The starting design was a 67-residue minibinder of three helices, set against a MutT/nudix family protein from Candidatus Giovannonibacteria. Its first helix made most of the contact, lying across a target helix and two loops, with the other helices supporting it at the edges.

Target sequence: MSKHATLALCFRNLEKGPQNTEILLVCEKKRLDDPKEDWMWSLPGGKCCNKKWLNVGCCPEKPEKTVVREVKEETGYRAKIKKPVSSQELTNPERQNKFMRYVYLIEVTGGKMLENKTPSGSNSPQWFKLSAIPRNLFYSHQNIIRDFFTKKLLRK

Starting binder: MTEEELEELAFALFLLAYFGVNDEAIKELEKILKKMSPSQRKKVMKIFDKFMKEADKADKKKKKKKV

Here is the predicted structure of the unmutated complex.
């Protein structure tokens, strides 16, 4: 299995227009031991299967399963995919290796939002109004959100 | 255009201004604005201004809390 990462666009009230729509983000701190490092927001998501928690053989997890699993782990919500939004091959600039990034539109189907912080780098999921999305959100995730709404209009 | 479509256009313009960086998309959406009636264009800009004010208010809240 080629390496991949997934990101989830989770909305509520999307059908009611942008003024009533909220997006689900998770808070992440890259250096938990650095008191000067600010928290960054991100879309829910993560890398394909990590054997250390399963402790079994190779787990060639499909991107669709990866995104649903990561949403559950980071936010507490159960989810299903509504549709694929994008797929893109990226290069990790530090390691010069390639990986696929998949973005999915997600429907939350159940569960409860996690209220406790975790040491995994995802502290507190939160719903934001689209007009109040934090600026300390990773730039590539800002671009994904912007492109989701602009591509919808430009393709008409 | 419906009121919903005007809101969606205003929000797309807001995201381009707020998150920035895509001049080609801004130019394409400005072409859509130029083809609209003056009444529809005024409505879109009013909604856009509302999003910008809400975002500015949210940014000031975060800076005040951080300080």
């Amino acid at each position: 299995m080629s390496k991949h990462a997934t990101l989830a666009l989770c909305f509520r009230n999307l059908e009611k227009g942008p003024q009533n729509t909220e997006i689900l983000l998770v808070c992440e701190k890259k250096r938990l031991d650095d008191p000067k490092e600010d928290w960054m927001w991100s879309l829910p998501g993560g890398k394909c299967c990590n054997k250390k928690w399963l402790n079994v053989g190779c787990c060639p997890e499909k991107p669709e399963k990866t995104v649903v699993r990561e949403v559950k782990e980071e936010t507490g919500y159960r989810a299903k995919i509504k549709k694929p939004v994008s797929s893109q091959e990226l290069t990790n600039p530090e390691r010069q290796n390639k990986f696929m990034r998949y973005v999915y539109l997600i429907e939350v189907t159940g569960g409860k939002m996690l209220e406790n912080k975790t040491p995994s780098g995802s502290n507190s999921p939160q719903w934001f109004k689209l007009s109040a999305i934090p600026r300390n959100l990773f730039y590539s995730h800002q671009n994904i959100i912007r492109d989701f709404f602009t591509k919808k209009l430009l393709r008409k | 255009m419906t009121e919903e479509e005007l809101e969606e256009l205003a929000f797309a313009l807001f995201l381009l201004a707020y998150f920035g960086v895509n001049d080609e998309a801004i130019k394409e959406l400005e072409k859509i604005l130029k083809k609209m009636s003056p009444s529809q264009r005024k409505k879109v800009m009013k909604i856009f201004d509302k999003f910008m004010k809400e975002a500015d208010k949210a940014d000031k809240k975060k800076k005040k809390k951080k300080v």

Binder Phe11, Leu15 and Phe19 formed a nonpolar ridge along the first helix. Around it, binder Glu7 and Tyr18 made hydrogen bonds to the target loops, while Glu8 and Asp59 formed salt bridges. Nothing was measured in the laboratory; all structures and effects on binding are a model's predictions. Each variant was compared with its parent, the best design up to that point.

The first swap, F11D, replaced a ring that rested against target Pro18, Leu130 and Phe149. It was predicted to weaken binding greatly, and the variant could not be placed reliably on the target. A short carboxylate probably left this hydrophobic patch unfilled while paying to shed its water.

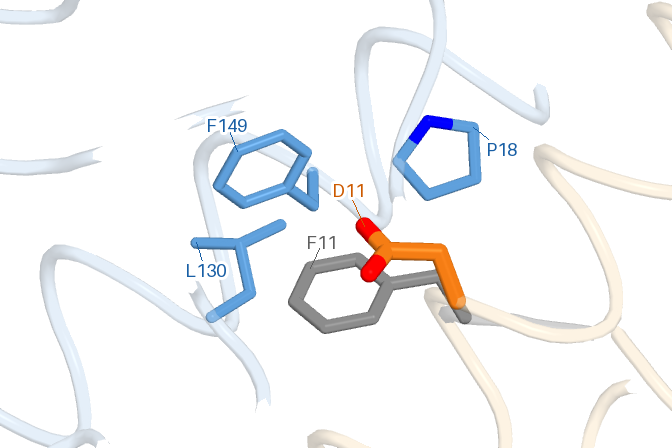
F11D beside target Pro18, Leu130 and Phe149, with the old side chain in gray, the new one in orange and target residues in blue. Throughout, dashed lines are the polar contacts of just the one model drawn; the text goes by what most predictions agree on, which may be fewer bonds.

I47S/F51M altered the third helix, where Ile47 grazed target Gln19 and Phe51 lay against target Pro18 and Gln19. Predicted binding was far weaker, with no dependable pose. The pair may have removed nonpolar bulk that supported both the helix bundle and its contact with this loop.

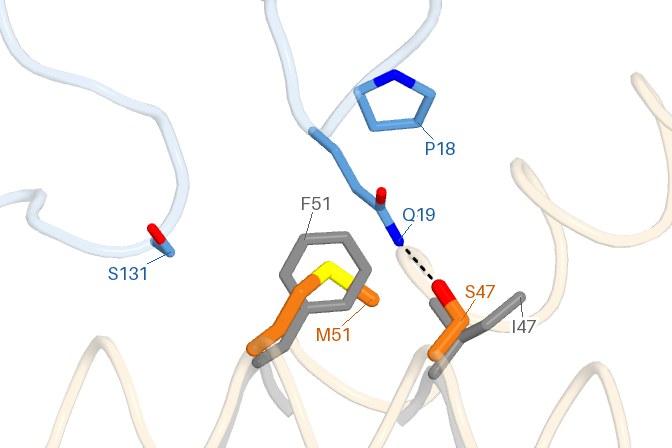
I47S/F51M near target Pro18, Gln19 and Ser131.

L15Y changed the middle of the ridge, where the leucine touched target Ile145, Arg146 and Phe149. This swap was predicted to weaken binding sharply. The tyrosine met target Gln142 and Arg146, and although some contacts formed elsewhere, binder Tyr18 and Gly20 each lost a hydrogen bond and Glu8 lost a salt bridge. The ring was probably too large for the leucine's place.

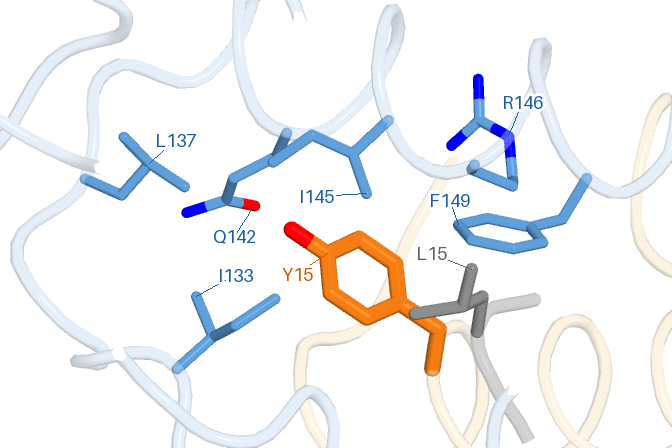
L15Y among target Gln142, Ile145, Arg146 and Phe149.

In A12V/L16Q/K62Y, the outgoing Ala12 touched target Thr150, Leu16 touched target Arg146 and Thr150, and Lys62 of the third helix hydrogen-bonded to target Asn136. Together the swaps greatly weakened modelled binding. The binder shifted, leaving Val12 on target Leu153, Gln16 on target Thr150 and Tyr62 scarcely engaged, while Glu7 lost contacts with its target loop. No one swap could be blamed for the move.

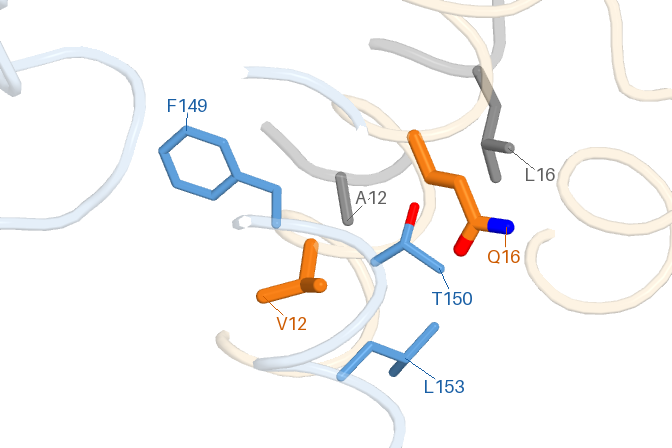
A12V/L16Q near target Phe149, Thr150 and Leu153, with the old binder laid onto the new pose.

A12T changed only the alanine facing target Thr150. It was predicted to strengthen binding, and this variant became the parent. The threonine kept that contact and reached target Leu153, although binder Leu29 parted from target Leu154. The alanine had apparently left room against the target helix.

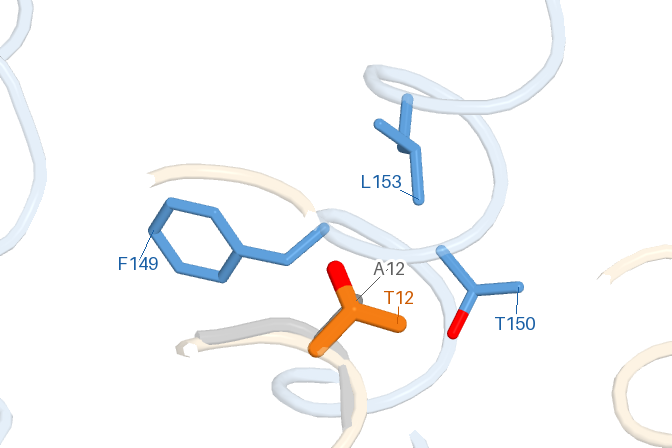
A12T beside target Phe149, Thr150 and Leu153.

E8Q/F51K replaced Glu8, which touched target Pro18 and formed salt bridges with Lys152 and Lys156, along with the ring on target Pro18 and Gln19. Binding was predicted to weaken severely, and no trustworthy pose emerged. Removing an acid and putting a lysine in a nonpolar contact could each have been costly against this basic surface.

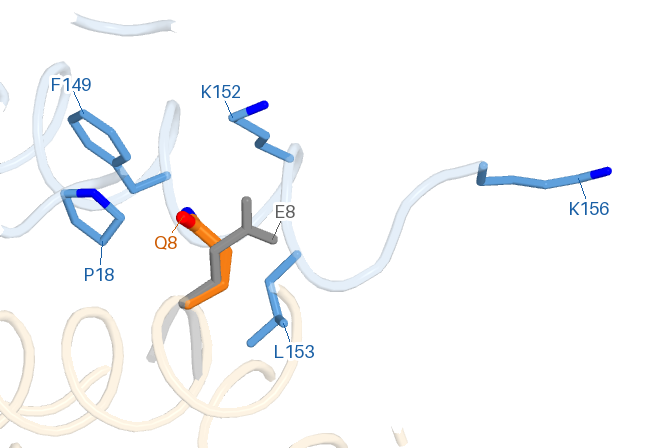
The E8Q swap with target Pro18, Lys152 and Lys156.

E8I/A17K exchanged the same glutamate and Ala17, a first-helix residue with no steady target contact. Predicted binding weakened. Ile8 lay against target Pro18, Phe149, Lys152 and Leu153, while binder Lys17 found no partner and binder Thr12, Leu15 and Phe19 each lost a contact. The new packing may not have repaid these losses and the missing salt bridges.

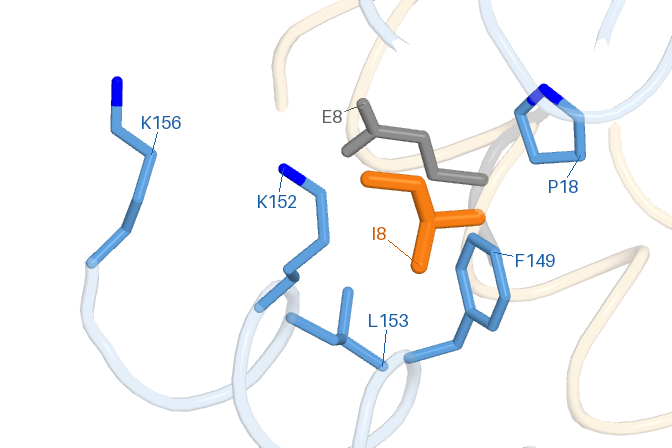
The E8I swap among target Pro18, Phe149, Lys152, Leu153 and Lys156.

G20L/F51D involved the loop glycine, whose backbone hydrogen-bonded to target Arg146, and again the ring beside target Pro18 and Gln19. The pair was predicted to weaken binding heavily and gave no reliable pose. The earlier variants lacking Phe51 had behaved the same way, which suggested that the ring mattered, though each also carried a second swap.

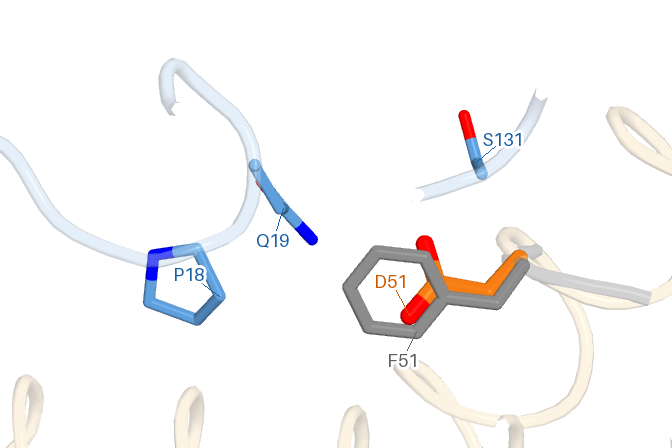
The F51D swap near target Pro18, Gln19 and Ser131.

E8Y/F19Q replaced the salt-bridging glutamate and Phe19, which in this parent touched target Ile133, Gln142 and Ile145. Computed binding was much weaker. Tyr8 met target Pro18, Phe149 and Lys152, but the new glutamine retained only target Gln142, and binder Thr12 lost its hold on the target helix. Losing charge pairing at one end and nonpolar surface at the other probably loosened the first helix's fit.

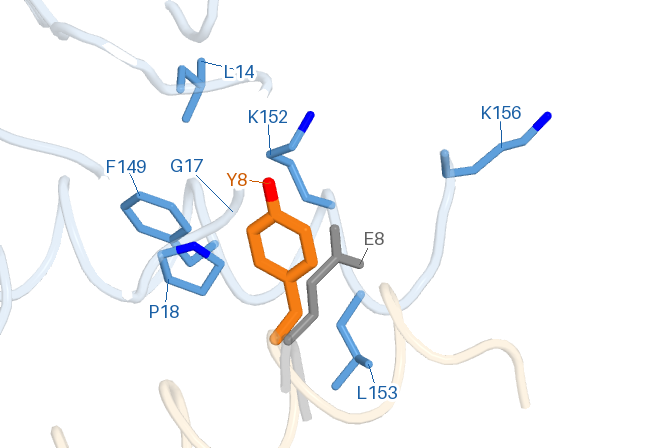
The E8Y swap with target Pro18, Phe149, Lys152 and Lys156.

K50A/E54N exchanged two charged residues of the third helix, where Lys50 hydrogen-bonded to target Gln19 and Glu54 to target Ser131. The variant was predicted to weaken binding greatly, and its placement was uncertain. One or both bonds may have helped hold this helix against the target loops.

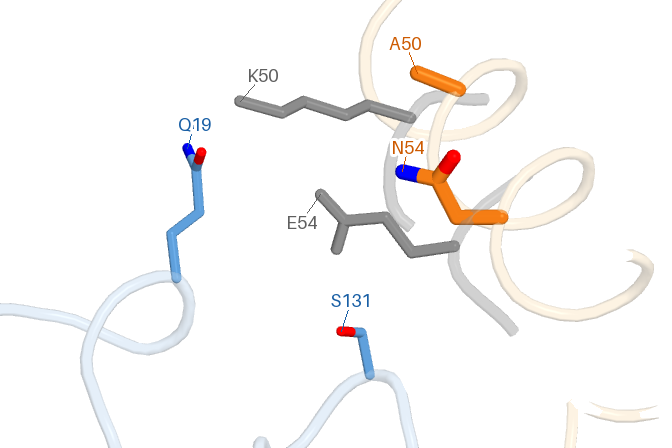
K50A/E54N near target Gln19 and Ser131, with the variant laid onto the parent's pose.

F19M/G20M changed the phenylalanine on target Ile133, Gln142 and Ile145, together with the glycine bonded to target Arg146. A large weakening of binding was predicted. Met19 reached target Ile133 and Gln142 but not Ile145, and Met20 touched target Arg146 without the backbone hydrogen bond. Binder Tyr18 traded its bond to target Ile133 for one to Arg135. The end of the helix may have needed the rigid ring, the glycine's backbone freedom, or both.

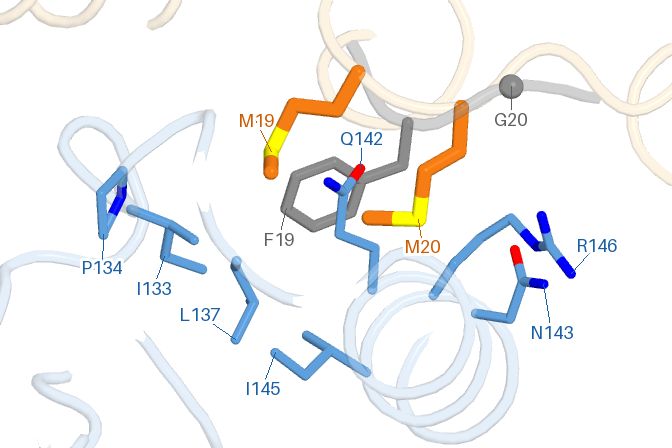
F19M/G20M among target Ile133, Gln142, Ile145 and Arg146.

F11Y/A25L added a hydroxyl to the ring on target Pro18, Leu130 and Phe149, and enlarged a second-helix alanine that only brushed target Thr150. Modelled binding strengthened, and both swaps were carried forward. Tyr11 kept the ring's contacts and hydrogen-bonded to the backbone of target Leu130, while Leu25 reached target Thr150, Lys151 and Leu154. Binder Asn22 also bonded to target Asp147. The gain could have come from the new hydrogen bonds, the closer engagement of the second helix, or both.

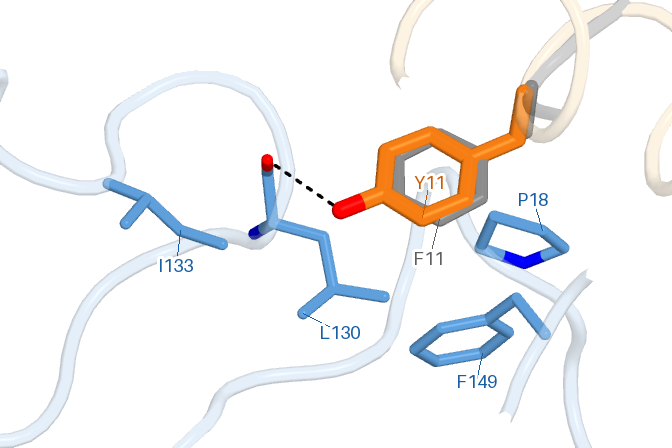
The F11Y swap beside target Pro18, Leu130, Ile133 and Phe149.

E4I replaced a glutamate near the start of the first helix, in marginal contact with target Glu15 and Lys156. It was predicted to weaken binding. The isoleucine merely skimmed target Glu15, Lys16 and Gly17. Binder Glu8 lost its salt bridge to target Lys156, and binder Leu16 and Gly20 lost contacts with target Arg146. These indirect losses may have mattered, since the local contacts explained little.

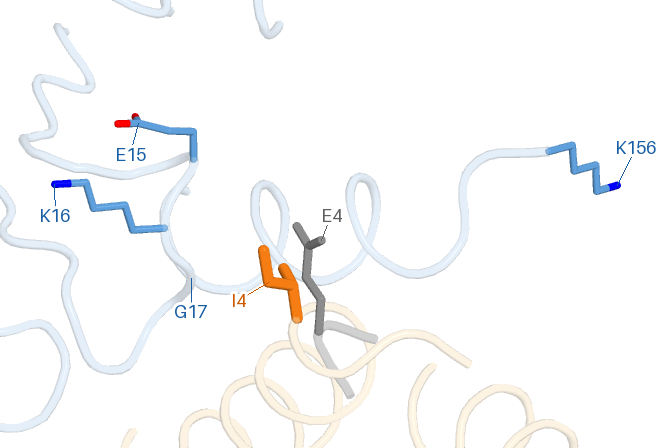
E4I near target Glu15, Lys16, Gly17 and Lys156.

E7Q/E8I changed neighbouring acids. Glu7 lay along target Gly17, Pro18 and Gln19, bonding to the last through both its backbone and its side chain, while Glu8 paired with target Lys152 and Lys156. Predicted binding fell. Gln7 kept only target Pro18, Ile8 met target Phe149, Lys152 and Leu153, and binder Thr12 disengaged. Again, nonpolar contact at position 8 seemed not to make up for the polar bonds given up.

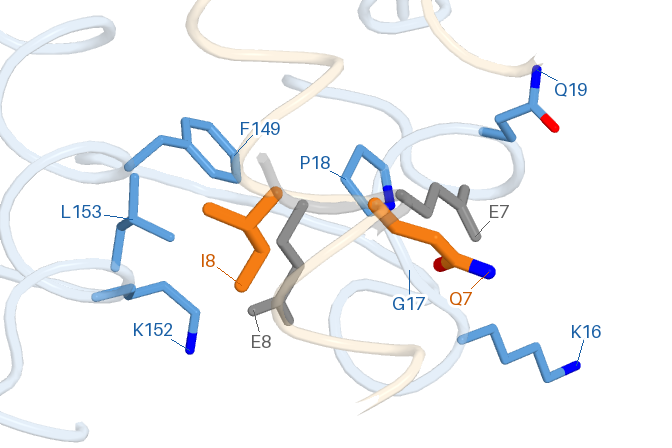
E7Q/E8I with target Pro18, Gln19, Phe149, Lys152 and Leu153.

In F19T/V21E, the outgoing ring touched target Ile133 and Gln142, and the loop valine grazed target Arg146. The pair was predicted to weaken binding steeply. Glu21 hydrogen-bonded to target Tyr139, but Thr19 hardly reached the target, and binder Thr12 and Leu15 lost contacts. Like the earlier glutamine and methionine, threonine was probably a poor substitute for the ring, although none was tried alone.

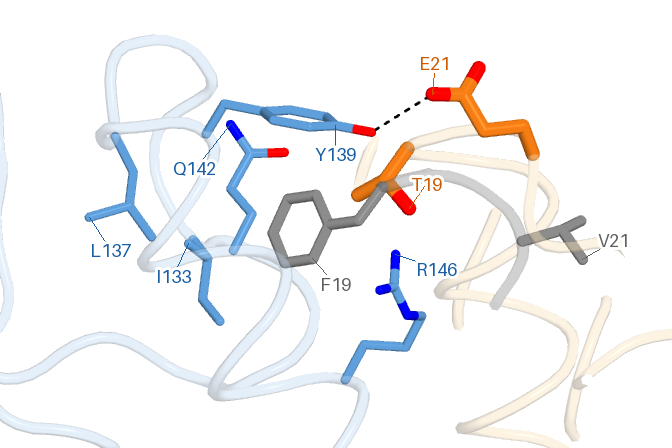
F19T/V21E among target Ile133, Tyr139, Gln142 and Arg146.

E4I/E7Q/T12L replaced the glutamate near target Glu15 and Lys156, the glutamate bonded to target Gln19, and the threonine on target Thr150 and Leu153. The combination was predicted to strengthen binding and became the parent. Ile4 now settled on target Lys16 and Gly17, Gln7 preserved the bonds to target Gln19, and Leu12 spanned target Phe149, Thr150 and Leu153. Binder Glu5 and Glu8 gained packing, while Leu15 and Leu16 lost some. Because E4I and E7Q had each appeared in a less favorable variant, the leucine's fuller fit was a plausible cause, but it was not isolated.

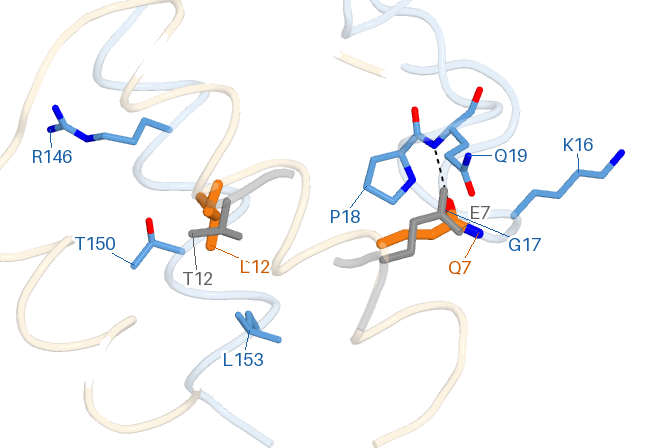
E7Q/T12L near target Pro18, Gln19, Thr150 and Leu153.

D59A removed a third-helix carboxylate that formed a salt bridge with target Arg135. Predicted binding was essentially unchanged, and the parent was kept. The alanine made no lasting target contact. The bridge probably added little, as is common for charge pairs exposed to water.

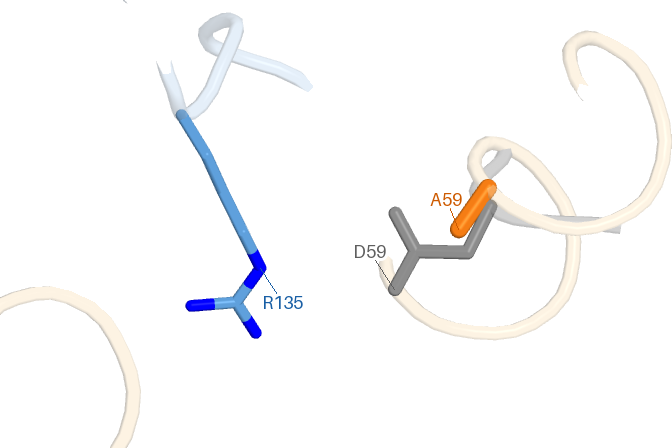
D59A beside target Arg135.

The best design overall was therefore the E4I/E7Q/T12L variant, which differed from the start by E4I/E7Q/F11Y/A12L/A25L. It was predicted to bind far more strongly than the starting design, with a confidently modelled interface.

Final binder: MTEIELQELAYLLFLLAYFGVNDELIKELEKILKKMSPSQRKKVMKIFDKFMKEADKADKKKKKKKV

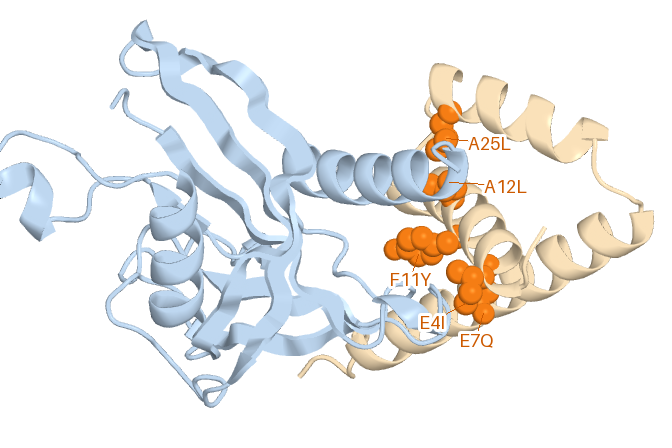
The final complex, with the target in pale blue, the binder in pale orange and the side chains that differ from the start as orange spheres.

Against this target, the predictions favored a closely fitted nonpolar face on the binder's first helix. It had an aromatic ring at position 11, with tyrosine also reaching the backbone of target Leu130, leucines at 12 and 15 against the target helix, and phenylalanine at 19. Binder Leu25 and Phe51 extended that face from the other helices. Around it, the favored designs kept an acid at 8 for target Lys152, a hydrogen-bonding side chain at 7 for target Gln19, and binder Tyr18, Gly20, Lys50 and Glu54, although none of these was varied alone. Isoleucine at 4 was favored only in combination, and the acid at 59 was dispensable. The predictions disfavored a carboxylate at 11, a bulky ring at 15, and every combination that gave up binder Glu8, Phe19 or Phe51.